The target was an FtsK gamma domain-containing protein from Anaerolineae.

Target sequence: MNSTTNFEVTQDVRQKVIKFVIQNGFITNRQCRLLLGIGYGQAIALFRKLVESGELIREGKTSSVRYRLPIK

Starting nanobody, numbered sequentially along the chain: QVQLVESGGGLVQAGGSLRLSCAASGYTSSIAIVGWFRQAPGKEREGVAAMFLRSDVTLYADSVKGRFTISRDKGKNTVYLQMDSLKPEDTATYYCAAFSKGVSSDRFSHWGQGTQVTVSS

Folding the sequences together gives this model.
Amino acid sequence: MNSTTNFEVTQDVRQKVIKFVIQNGFITNRQCRLLLGIGYGQAIALFRKLVESGELIREGKTSSVRYRLPIK
Amino acid sequence: QVQLVESGGGLVQAGGSLRLSCAASGYTSSIAIVGWFRQAPGKEREGVAAMFLRSDVTLYADSVKGRFTISRDKGKNTVYLQMDSLKPEDTATYYCAAFSKGVSSDRFSHWGQGTQVTVSS
């Protein structure tokens, strides 16, 4: 079973991530996994949706990837 | 196309309240964030408040926290700024602006024409 097909990006999930970024400046995949109790692939899928929606911006490459607010 | 129209500005005594409205029309489903900005004569435009529309998370400038509240009415595609305990320093032209998905810049993509708020002492 693909773990990304079992994970819904609800309003509550969006709130938790956005609030985390507001408080901490950015979020990484590891921080997202710890925050939400989800797997690596689920965190990637979540971030892709948040970037595509305009809610976050992806920065950095490979091991330095992090996500921040699109506005300041 | 997204169109934004502000309303609700005016002249008010210090300590008073105003409620600004930002009505959005056009392809509003592309909007991720609505923000309120203000600009006084001779000063740079500054962010006042913002709301992430899919999560209802809000942000405020420190100078307005506890006095201003951003909210919205999903059914009317309208975002509000309730401004309480107004001070003369809040005098400015207030603008609403939208950040739409698919925009790669760190700038808001659509701006209203602005509404004047004047707070007298």
């Amino acid at each position: 079973m693909n773990s990304t097909t079992n994970f819904e990006v609800t309003q509550d999930v969006r709130q938790k991530v956005i609030k985390f970024v507001i408080q901490n400046g950015f979020i990484t995949n590891r921080q997202c996994r710890l925050l939400l109790g989800i797997g690596y692939g689920q965190a990637i899928a979540l971030f892709r949706k948040l970037v595509e929606s305009g809610e976050l911006i992806r920065e950095g490459k490979t091991s330095s990837v992090r996500y921040r607010l699109p506005i300041k | 196309q997204v169109q934004l129209v502000e309303s609700g500005g005016g002249l008010v005594q210090a300590g008073g309240s105003l409620r600004l409205s930002c009505a959005a029309s056009g392809y509003t489903s592309s909007i991720a964030i609505v923000g309120w900005f203000r600009q006084a004569p001779g000063k740079e435009r500054e962010g006042v408040a913002a709301m992430f529309l899919r999560s209802d998370v809000t942000l405020y400038a420190d100078s307005v926290k506890g006095r201003f509240t951003i909210s919205r009415d999903k059914g009317k595609n309208t975002v509000y700024l309730q401004m309480d305990s107004l001070k003369p320093e809040d005098t400015a032209t207030y603008y609403c602006a939208a950040f739409s998905k698919g925009v790669s810049s760190d700038r808001f993509s659509h701006w209203g024409q602005g509404t004047q708020v004047t707070v007298s002492s």

All structures and binding outcomes here were computed, and none was measured.

## Variant 1: R54D, F99L

The predicted binding call for R54D with F99L was a large loss, so the starting design remained the template. In the binder's CDR2, Arg54 had rested against target Arg14, Ser53 and Glu55, despite sharing Arg14's charge. Aspartate gave up that packing and put a negative charge near Glu55, plausibly trading one repulsion for another. In CDR3, Leu99 kept phenylalanine's contact with target Pro70 but lost Gly54.

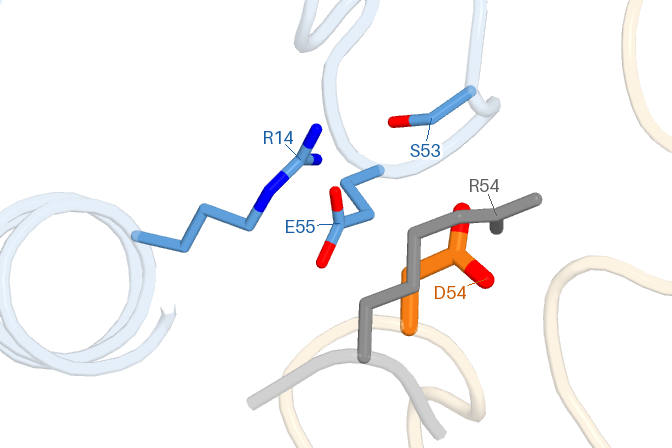
R54D beside target Arg14, Ser53 and Glu55, with the old side chain gray, the new one orange and target residues blue. Throughout, dashed lines are the polar contacts of just the one model drawn; the discussion ignores those that don't recur across predictions.

## Variant 2: I33V, S55F

With I33V and S55F made, predicted binding was far poorer, and neither was kept. The binder's Ile33, in CDR1, had touched target Pro70 and Ile71, while Ser55 lay against a target helix, forming backbone hydrogen bonds to Gln11 and Gln15. Phenylalanine may have been too bulky for such a close approach, but the variant could not be placed reliably on the target.

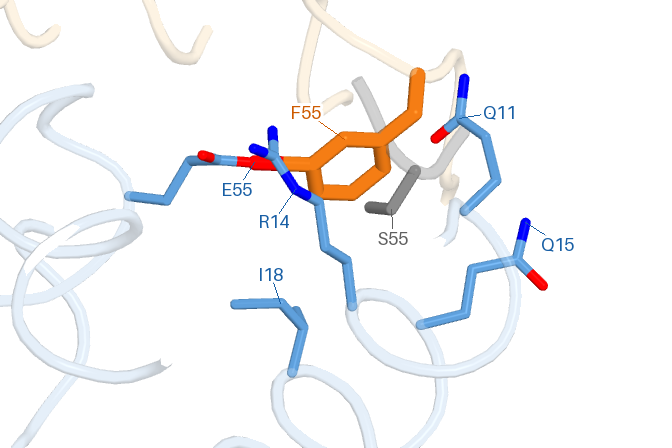
S55F with target Gln11, Arg14, Gln15, Ile18 and Glu55.

## Variant 3: R54L, D56G, F99R

As a result of R54L, D56G and F99R, predicted affinity roughly held, and the template was unchanged. The binder's Leu54 still met target Arg14 and Glu55, now without the charge conflict. Arg99 stayed against target Pro70 and added a hydrogen bond to the Gly54 backbone. Glycine, however, removed the bond from the binder's Asp56 to target Gln11, so gains and losses may have cancelled.

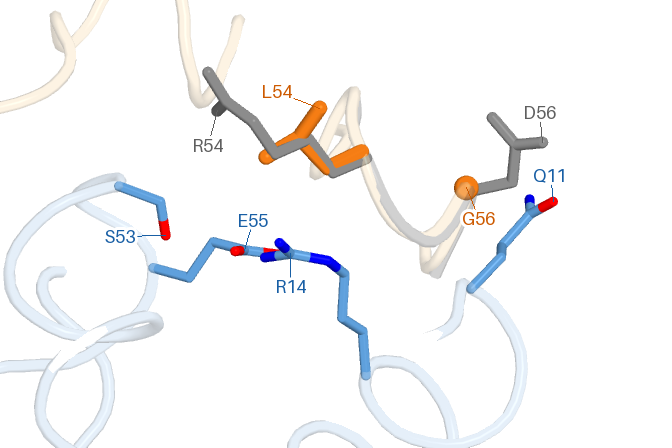
R54L and D56G with target Gln11, Arg14, Ser53 and Glu55.

## Variant 4: R54F, S55E, F108L

The R54F, S55E, F108L variant was predicted to lose much of its affinity and was discarded. It placed larger groups at binder positions 54 and 55, both beside target Arg14, and shrank the CDR3 side chain touching target Ile71. Crowding was possible, but no dependable complex emerged to show which replacement mattered.

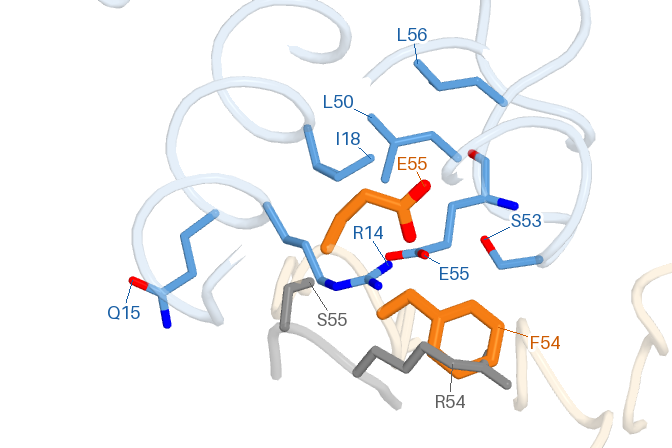
S55E and R54F laid onto the template's pose, near target Arg14, Gln15, Ile18, Ser53 and Glu55.

## Variant 5: F52G, R54L, S104Y

Introducing F52G, R54L and S104Y sharply lowered predicted binding, and the template stood. The binder's Phe52, in CDR2, had covered the hydrophobic target residues Ile18 and Leu69; glycine, lacking a side chain, made no lasting contact. Leu54 sat as it had in variant 3, and Tyr104, like the serine before it, did not engage the target. Losing the aromatic ring seemed the likeliest cause.

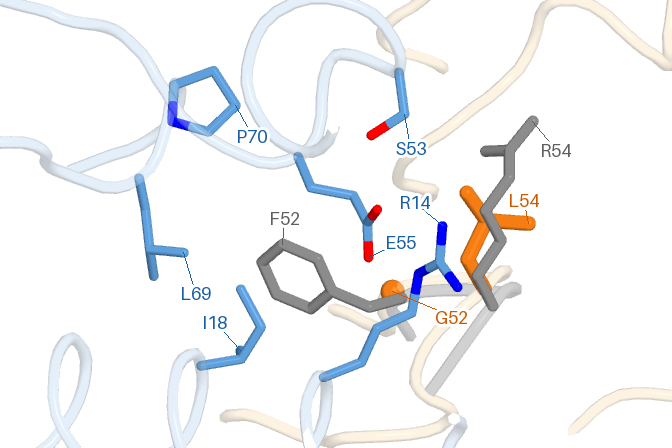
R54L and F52G with target Arg14, Ile18, Ser53, Glu55, Leu69 and Pro70.

## Variant 6: F52M, F99I, D106V

With F52M, F99I and D106V in place, predicted recognition deteriorated, so none was retained. The binder's Met52 kept target Ile18 but exchanged Leu69 for Glu55. Ile99 lost target Gly54 and Pro70 and only grazed Ile71. In CDR3, Val106 leaned on Pro70 more than aspartate had, and new hydrogen bonds formed from CDR2, but these apparently could not make up for removing both rings.

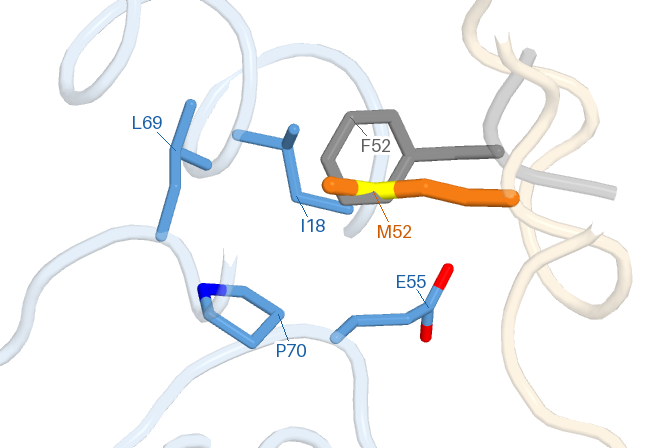
F52M with target Ile18, Glu55, Leu69 and Pro70.

## Variant 7: F52G, R54L, F99R

The computed binding call for F52G, R54L and F99R was a large loss, leaving the template in place. No trustworthy binding arrangement was found. Because R54L and F99R had been tolerated together in variant 3, suspicion again fell on stripping the binder's Phe52 away from target Ile18 and Leu69.

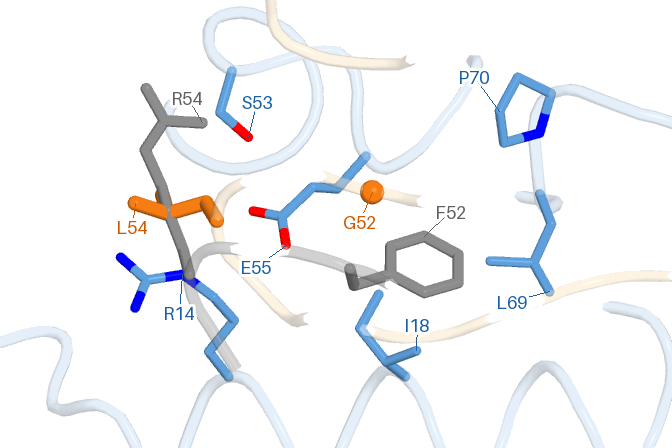
R54L and F52G shown with target Arg14, Ile18, Ser53, Glu55, Leu69 and Pro70.

## Variant 8: K101R, G102S

When K101R and G102S were made, predicted binding was comparable, and the template was retained. In the binder's CDR3, arginine preserved both the positive charge of Lys101 and its contact with target Ser53, while also reaching Glu52. Ser102, like the original glycine, had no steady partner. The extra contact apparently added little.

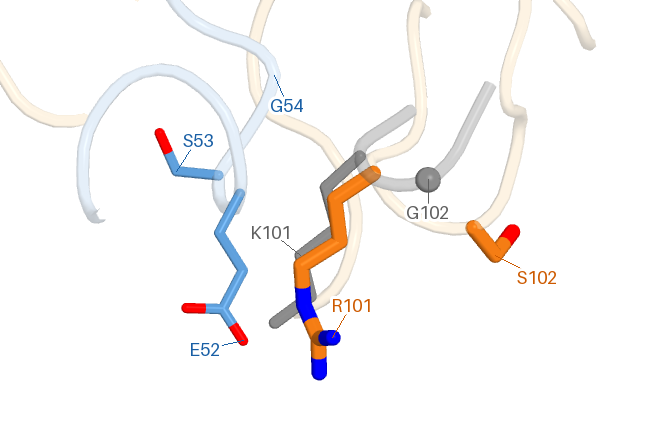
K101R and G102S with target Glu52, Ser53 and Gly54.

## Variant 9: F99R, S100T

As a result of F99R and S100T, predicted affinity increased, and this variant became the template. The binder's Arg99 preserved the contact with target Pro70 and hydrogen-bonded to the backbone of Gly54. Arginine can do both because its hydrocarbon stem ends in hydrogen-bond donors, which phenylalanine's ring lacks.

Thr100 only brushed the target, but the binder's Gly102 gained a backbone-to-backbone bond with target Glu52, and Asp106 settled against Pro70. The pair may therefore have seated the whole CDR3 loop better.

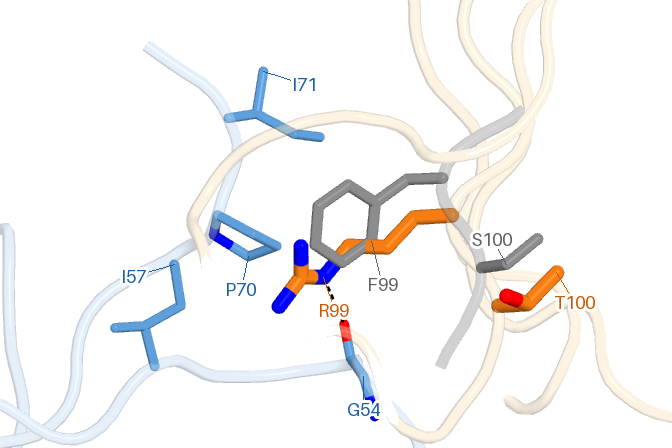
F99R and S100T with target Gly54, Ile57, Pro70 and Ile71.

## Variant 10: I33Y, R99M, S105I

The I33Y, R99M, S105I variant was expected to lose a great deal of affinity and was dropped. Methionine could not supply the hydrogen bond from binder Arg99 to target Gly54, and tyrosine added bulk where Ile33 had met target Pro70 and Ile71. The binder's Ser105 had scarcely reached target Ile57. Without a credible modelled complex, these effects could not be separated.

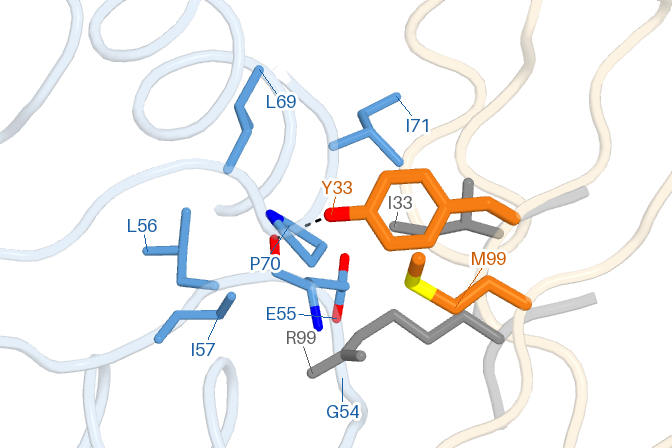
I33Y and R99M near target Gly54, Glu55, Ile57, Pro70 and Ile71.

## Variant 11: I33L, S55T

Introducing I33L and S55T greatly lowered predicted binding, so the template stayed. The binder's Leu33 held target Ile71 but lost Pro70. Thr55 reproduced serine's contacts with target Arg14 and Gln15, yet neighboring Asp56 lost its hydrogen bond to target Gln11, and binder Phe52 left Ile71. The added methyl group may have nudged CDR2, though these modest shifts did not fully explain so large a drop.

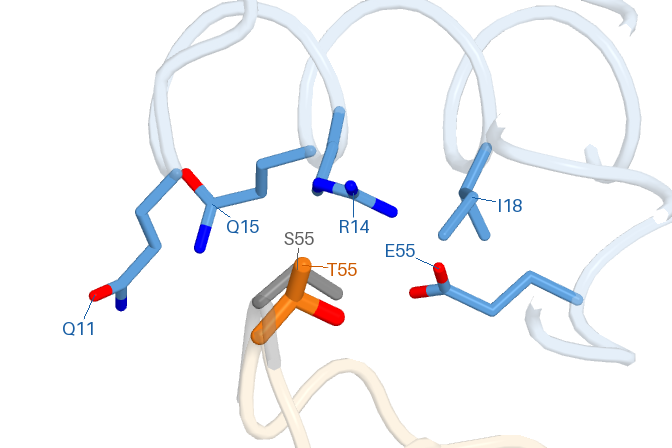
S55T with target Gln11, Arg14, Gln15, Ile18 and Glu55.

## Variant 12: F52H, R54Y, S55D

Once F52H, R54Y and S55D were made, predicted recognition deteriorated severely, and all were discarded. In the binder's CDR2, histidine offered a smaller, more polar ring to target Ile18, Leu69 and Ile71, while tyrosine and aspartate brought a rigid ring and a negative charge beside target Arg14. The variant's placement was too uncertain to reveal new contacts.

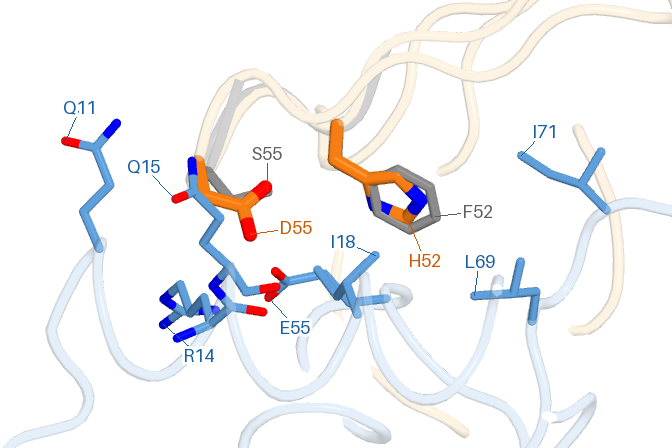
F52H and S55D laid onto the template's pose, near target Gln11, Arg14, Gln15, Ile18, Leu69 and Ile71.

## Variant 13: R99E, K101R, D106T

The predicted binding call for R99E, K101R and D106T was a large loss, and the template was kept. The binder's Glu99 lost the bond to target Gly54 and the contact with Pro70; a carboxylate cannot donate a hydrogen bond as arginine does. Thr106 touched target Ile57 but forfeited the salt bridge that Asp106 had made with target Arg68. Arg101 only skimmed the surface. The lost polar pairings probably mattered most, since K101R had been tolerated earlier.

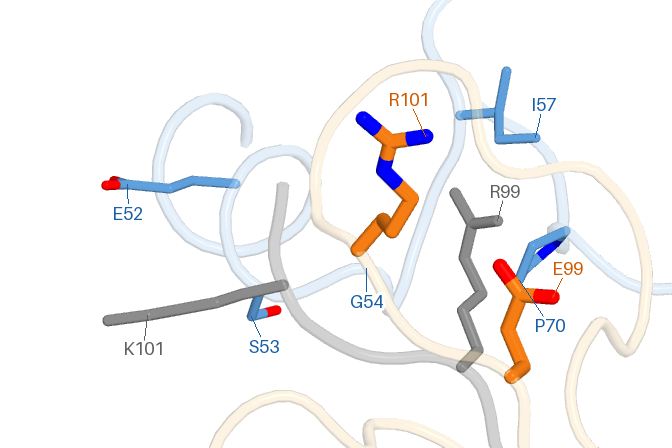
K101R and R99E with target Glu52, Ser53, Gly54, Ile57 and Pro70.

## Variant 14: I33V, R54L, V103S

With I33V, R54L and V103S made, predicted binding was better, and this variant became the template. The binder's Leu54 kept the contacts with target Arg14 and Glu55 while removing a positive charge from beside Arg14, a plausible benefit. Val33 touched target Glu55 instead of Pro70 and Ile71, and the binder's Ala50 and framework Phe37 now met Ile71. Ser103 merely grazed target Glu52.

No replacement could be credited alone, but valine's acceptance here pointed to S55F as the likelier problem in variant 2.

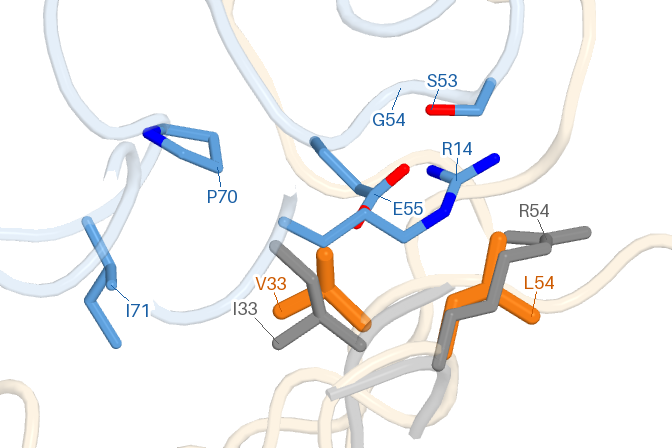
R54L and I33V with target Arg14, Ser53, Gly54, Glu55, Pro70 and Ile71.

## Variant 15: F52M, S55Y

As a result of F52M and S55Y, predicted affinity decreased steeply, and neither was carried forward. The binder's Phe52 had spanned target Ile18, Glu55, Leu69 and Pro70, a surface that flexible methionine might cover less well. Tyrosine put a large ring where Ser55 had nestled against target Arg14 and Gln15. Both explanations remained tentative, as no reliable complex was obtained.

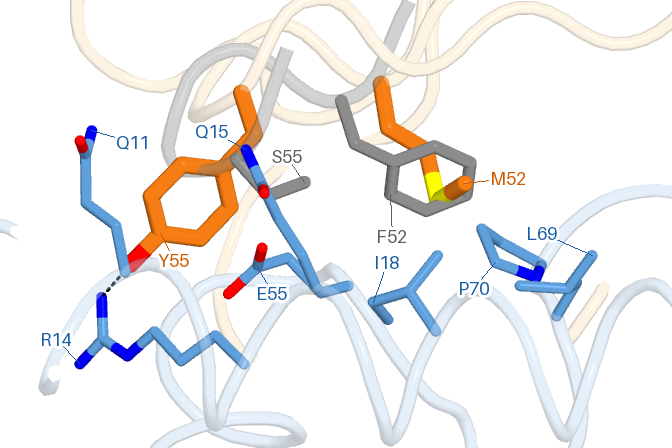
F52M and S55Y near target Gln11, Arg14, Gln15, Ile18, Leu69 and Pro70.

## Variant 16: F52L, S55I, T100G

The F52L, S55I, T100G variant was predicted to lose affinity heavily, so the template stood. Leucine retained the hydrophobicity of binder Phe52 without its flat face, isoleucine added branched bulk by target Gln15, and glycine may have loosened CDR3 where Thr100 had brushed target Ser53 and Gly54. The model gave no convincing placement from which to judge.

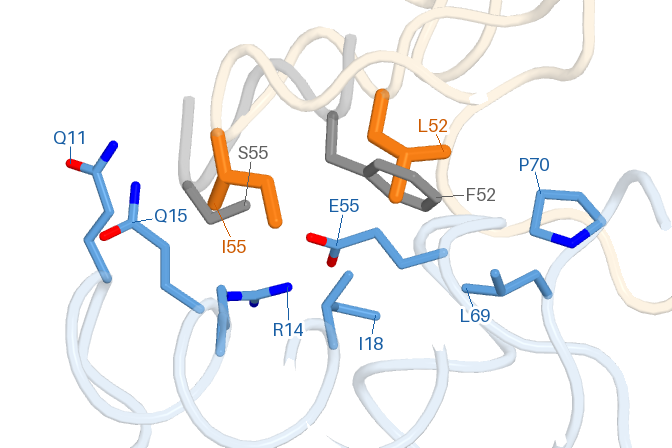
S55I and F52L near target Gln11, Arg14, Gln15, Ile18, Leu69 and Pro70.

## Variant 17: S104Y, F108W

Introducing S104Y and F108W raised predicted binding, and the variant became the template. The binder's Tyr104 lay against target Val51 and Glu52, where serine had made no steady contact. It had not done so in variant 5, so its reach probably depended on the surrounding residues.

The binder's Trp108 gave up phenylalanine's contact with target Ile71, but stayed against Pro70 and hydrogen-bonded to its backbone, which tryptophan's ring NH makes possible. Either replacement, or both, could have produced the gain.

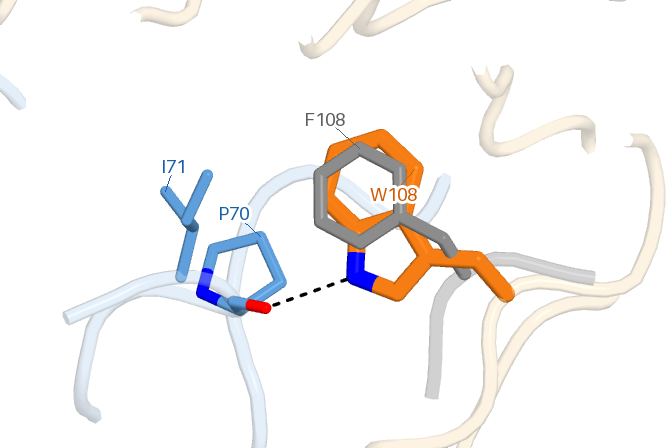
F108W with target Pro70 and Ile71.

## Variant 18: F52I, G102W

With F52I and G102W in place, predicted recognition deteriorated greatly, and the template was unchanged. Isoleucine removed the binder's ring from target Ile18, Glu55 and Pro70. Tryptophan may have disturbed the close backbone pairing between binder Gly102 and target Glu52. No well-defined complex was available to test either idea.

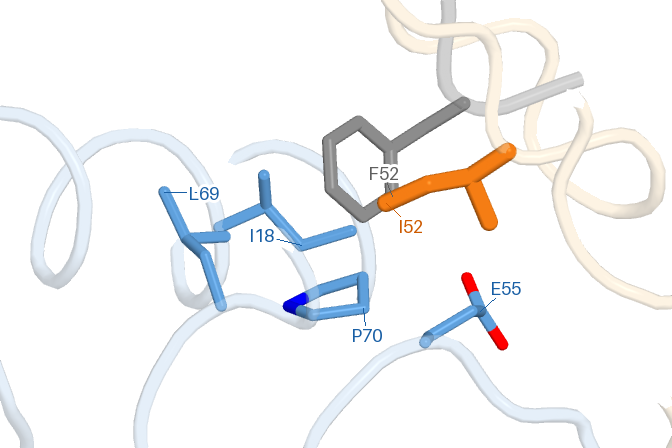
F52I with target Ile18, Glu55, Leu69 and Pro70.

## The resulting design

Variant 17 was the best overall, with a confidently modelled interface and far better predicted binding than the starting nanobody. It carried I33V, R54L, F99R, S100T, V103S, S104Y and F108W.

Final sequence: QVQLVESGGGLVQAGGSLRLSCAASGYTSSIAVVGWFRQAPGKEREGVAAMFLLSDVTLYADSVKGRFTISRDKGKNTVYLQMDSLKPEDTATYYCAARTKGSYSDRWSHWGQGTQVTVSS

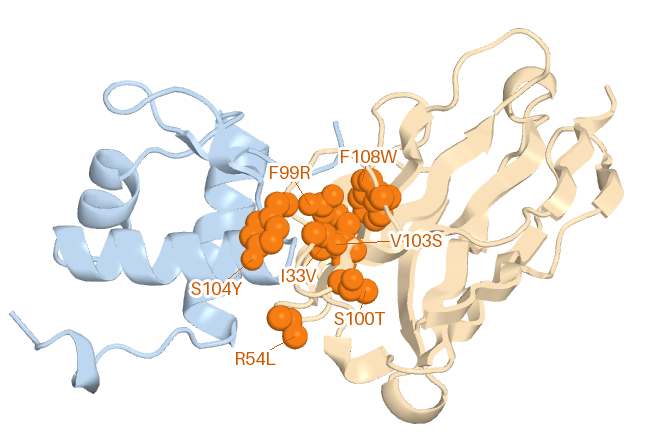
The final complex, with the target pale blue, the binder pale orange and side chains differing from the start as orange spheres.

In the binder's CDR2, the predictions favored Phe52 over target Ile18 and Pro70, and a small Ser55 against Arg14 and Gln15. Every variant that changed either fared worse, although always alongside other replacements. They also favored uncharged leucine at position 54, beside target Arg14 and Glu55. Binder Asp56 bonded to target Gln11, while Val57 and Leu59 covered target Ile18 and Ile22, respectively.

In CDR3, they favored side chains that both pack and donate hydrogen bonds to the target backbone: Arg99 to Gly54 and Trp108 to Pro70. The binder's Gly102 paired with the backbone of target Glu52, Tyr104 covered target Val51, and Asp106 formed a salt bridge with target Arg68.

The changes to avoid, on these predictions, were removing the binder's phenyl ring at 52, enlarging 55, placing an acid or aromatic ring at 54, going beyond valine or isoleucine at 33, and giving up the polar pairings at 99 and 106.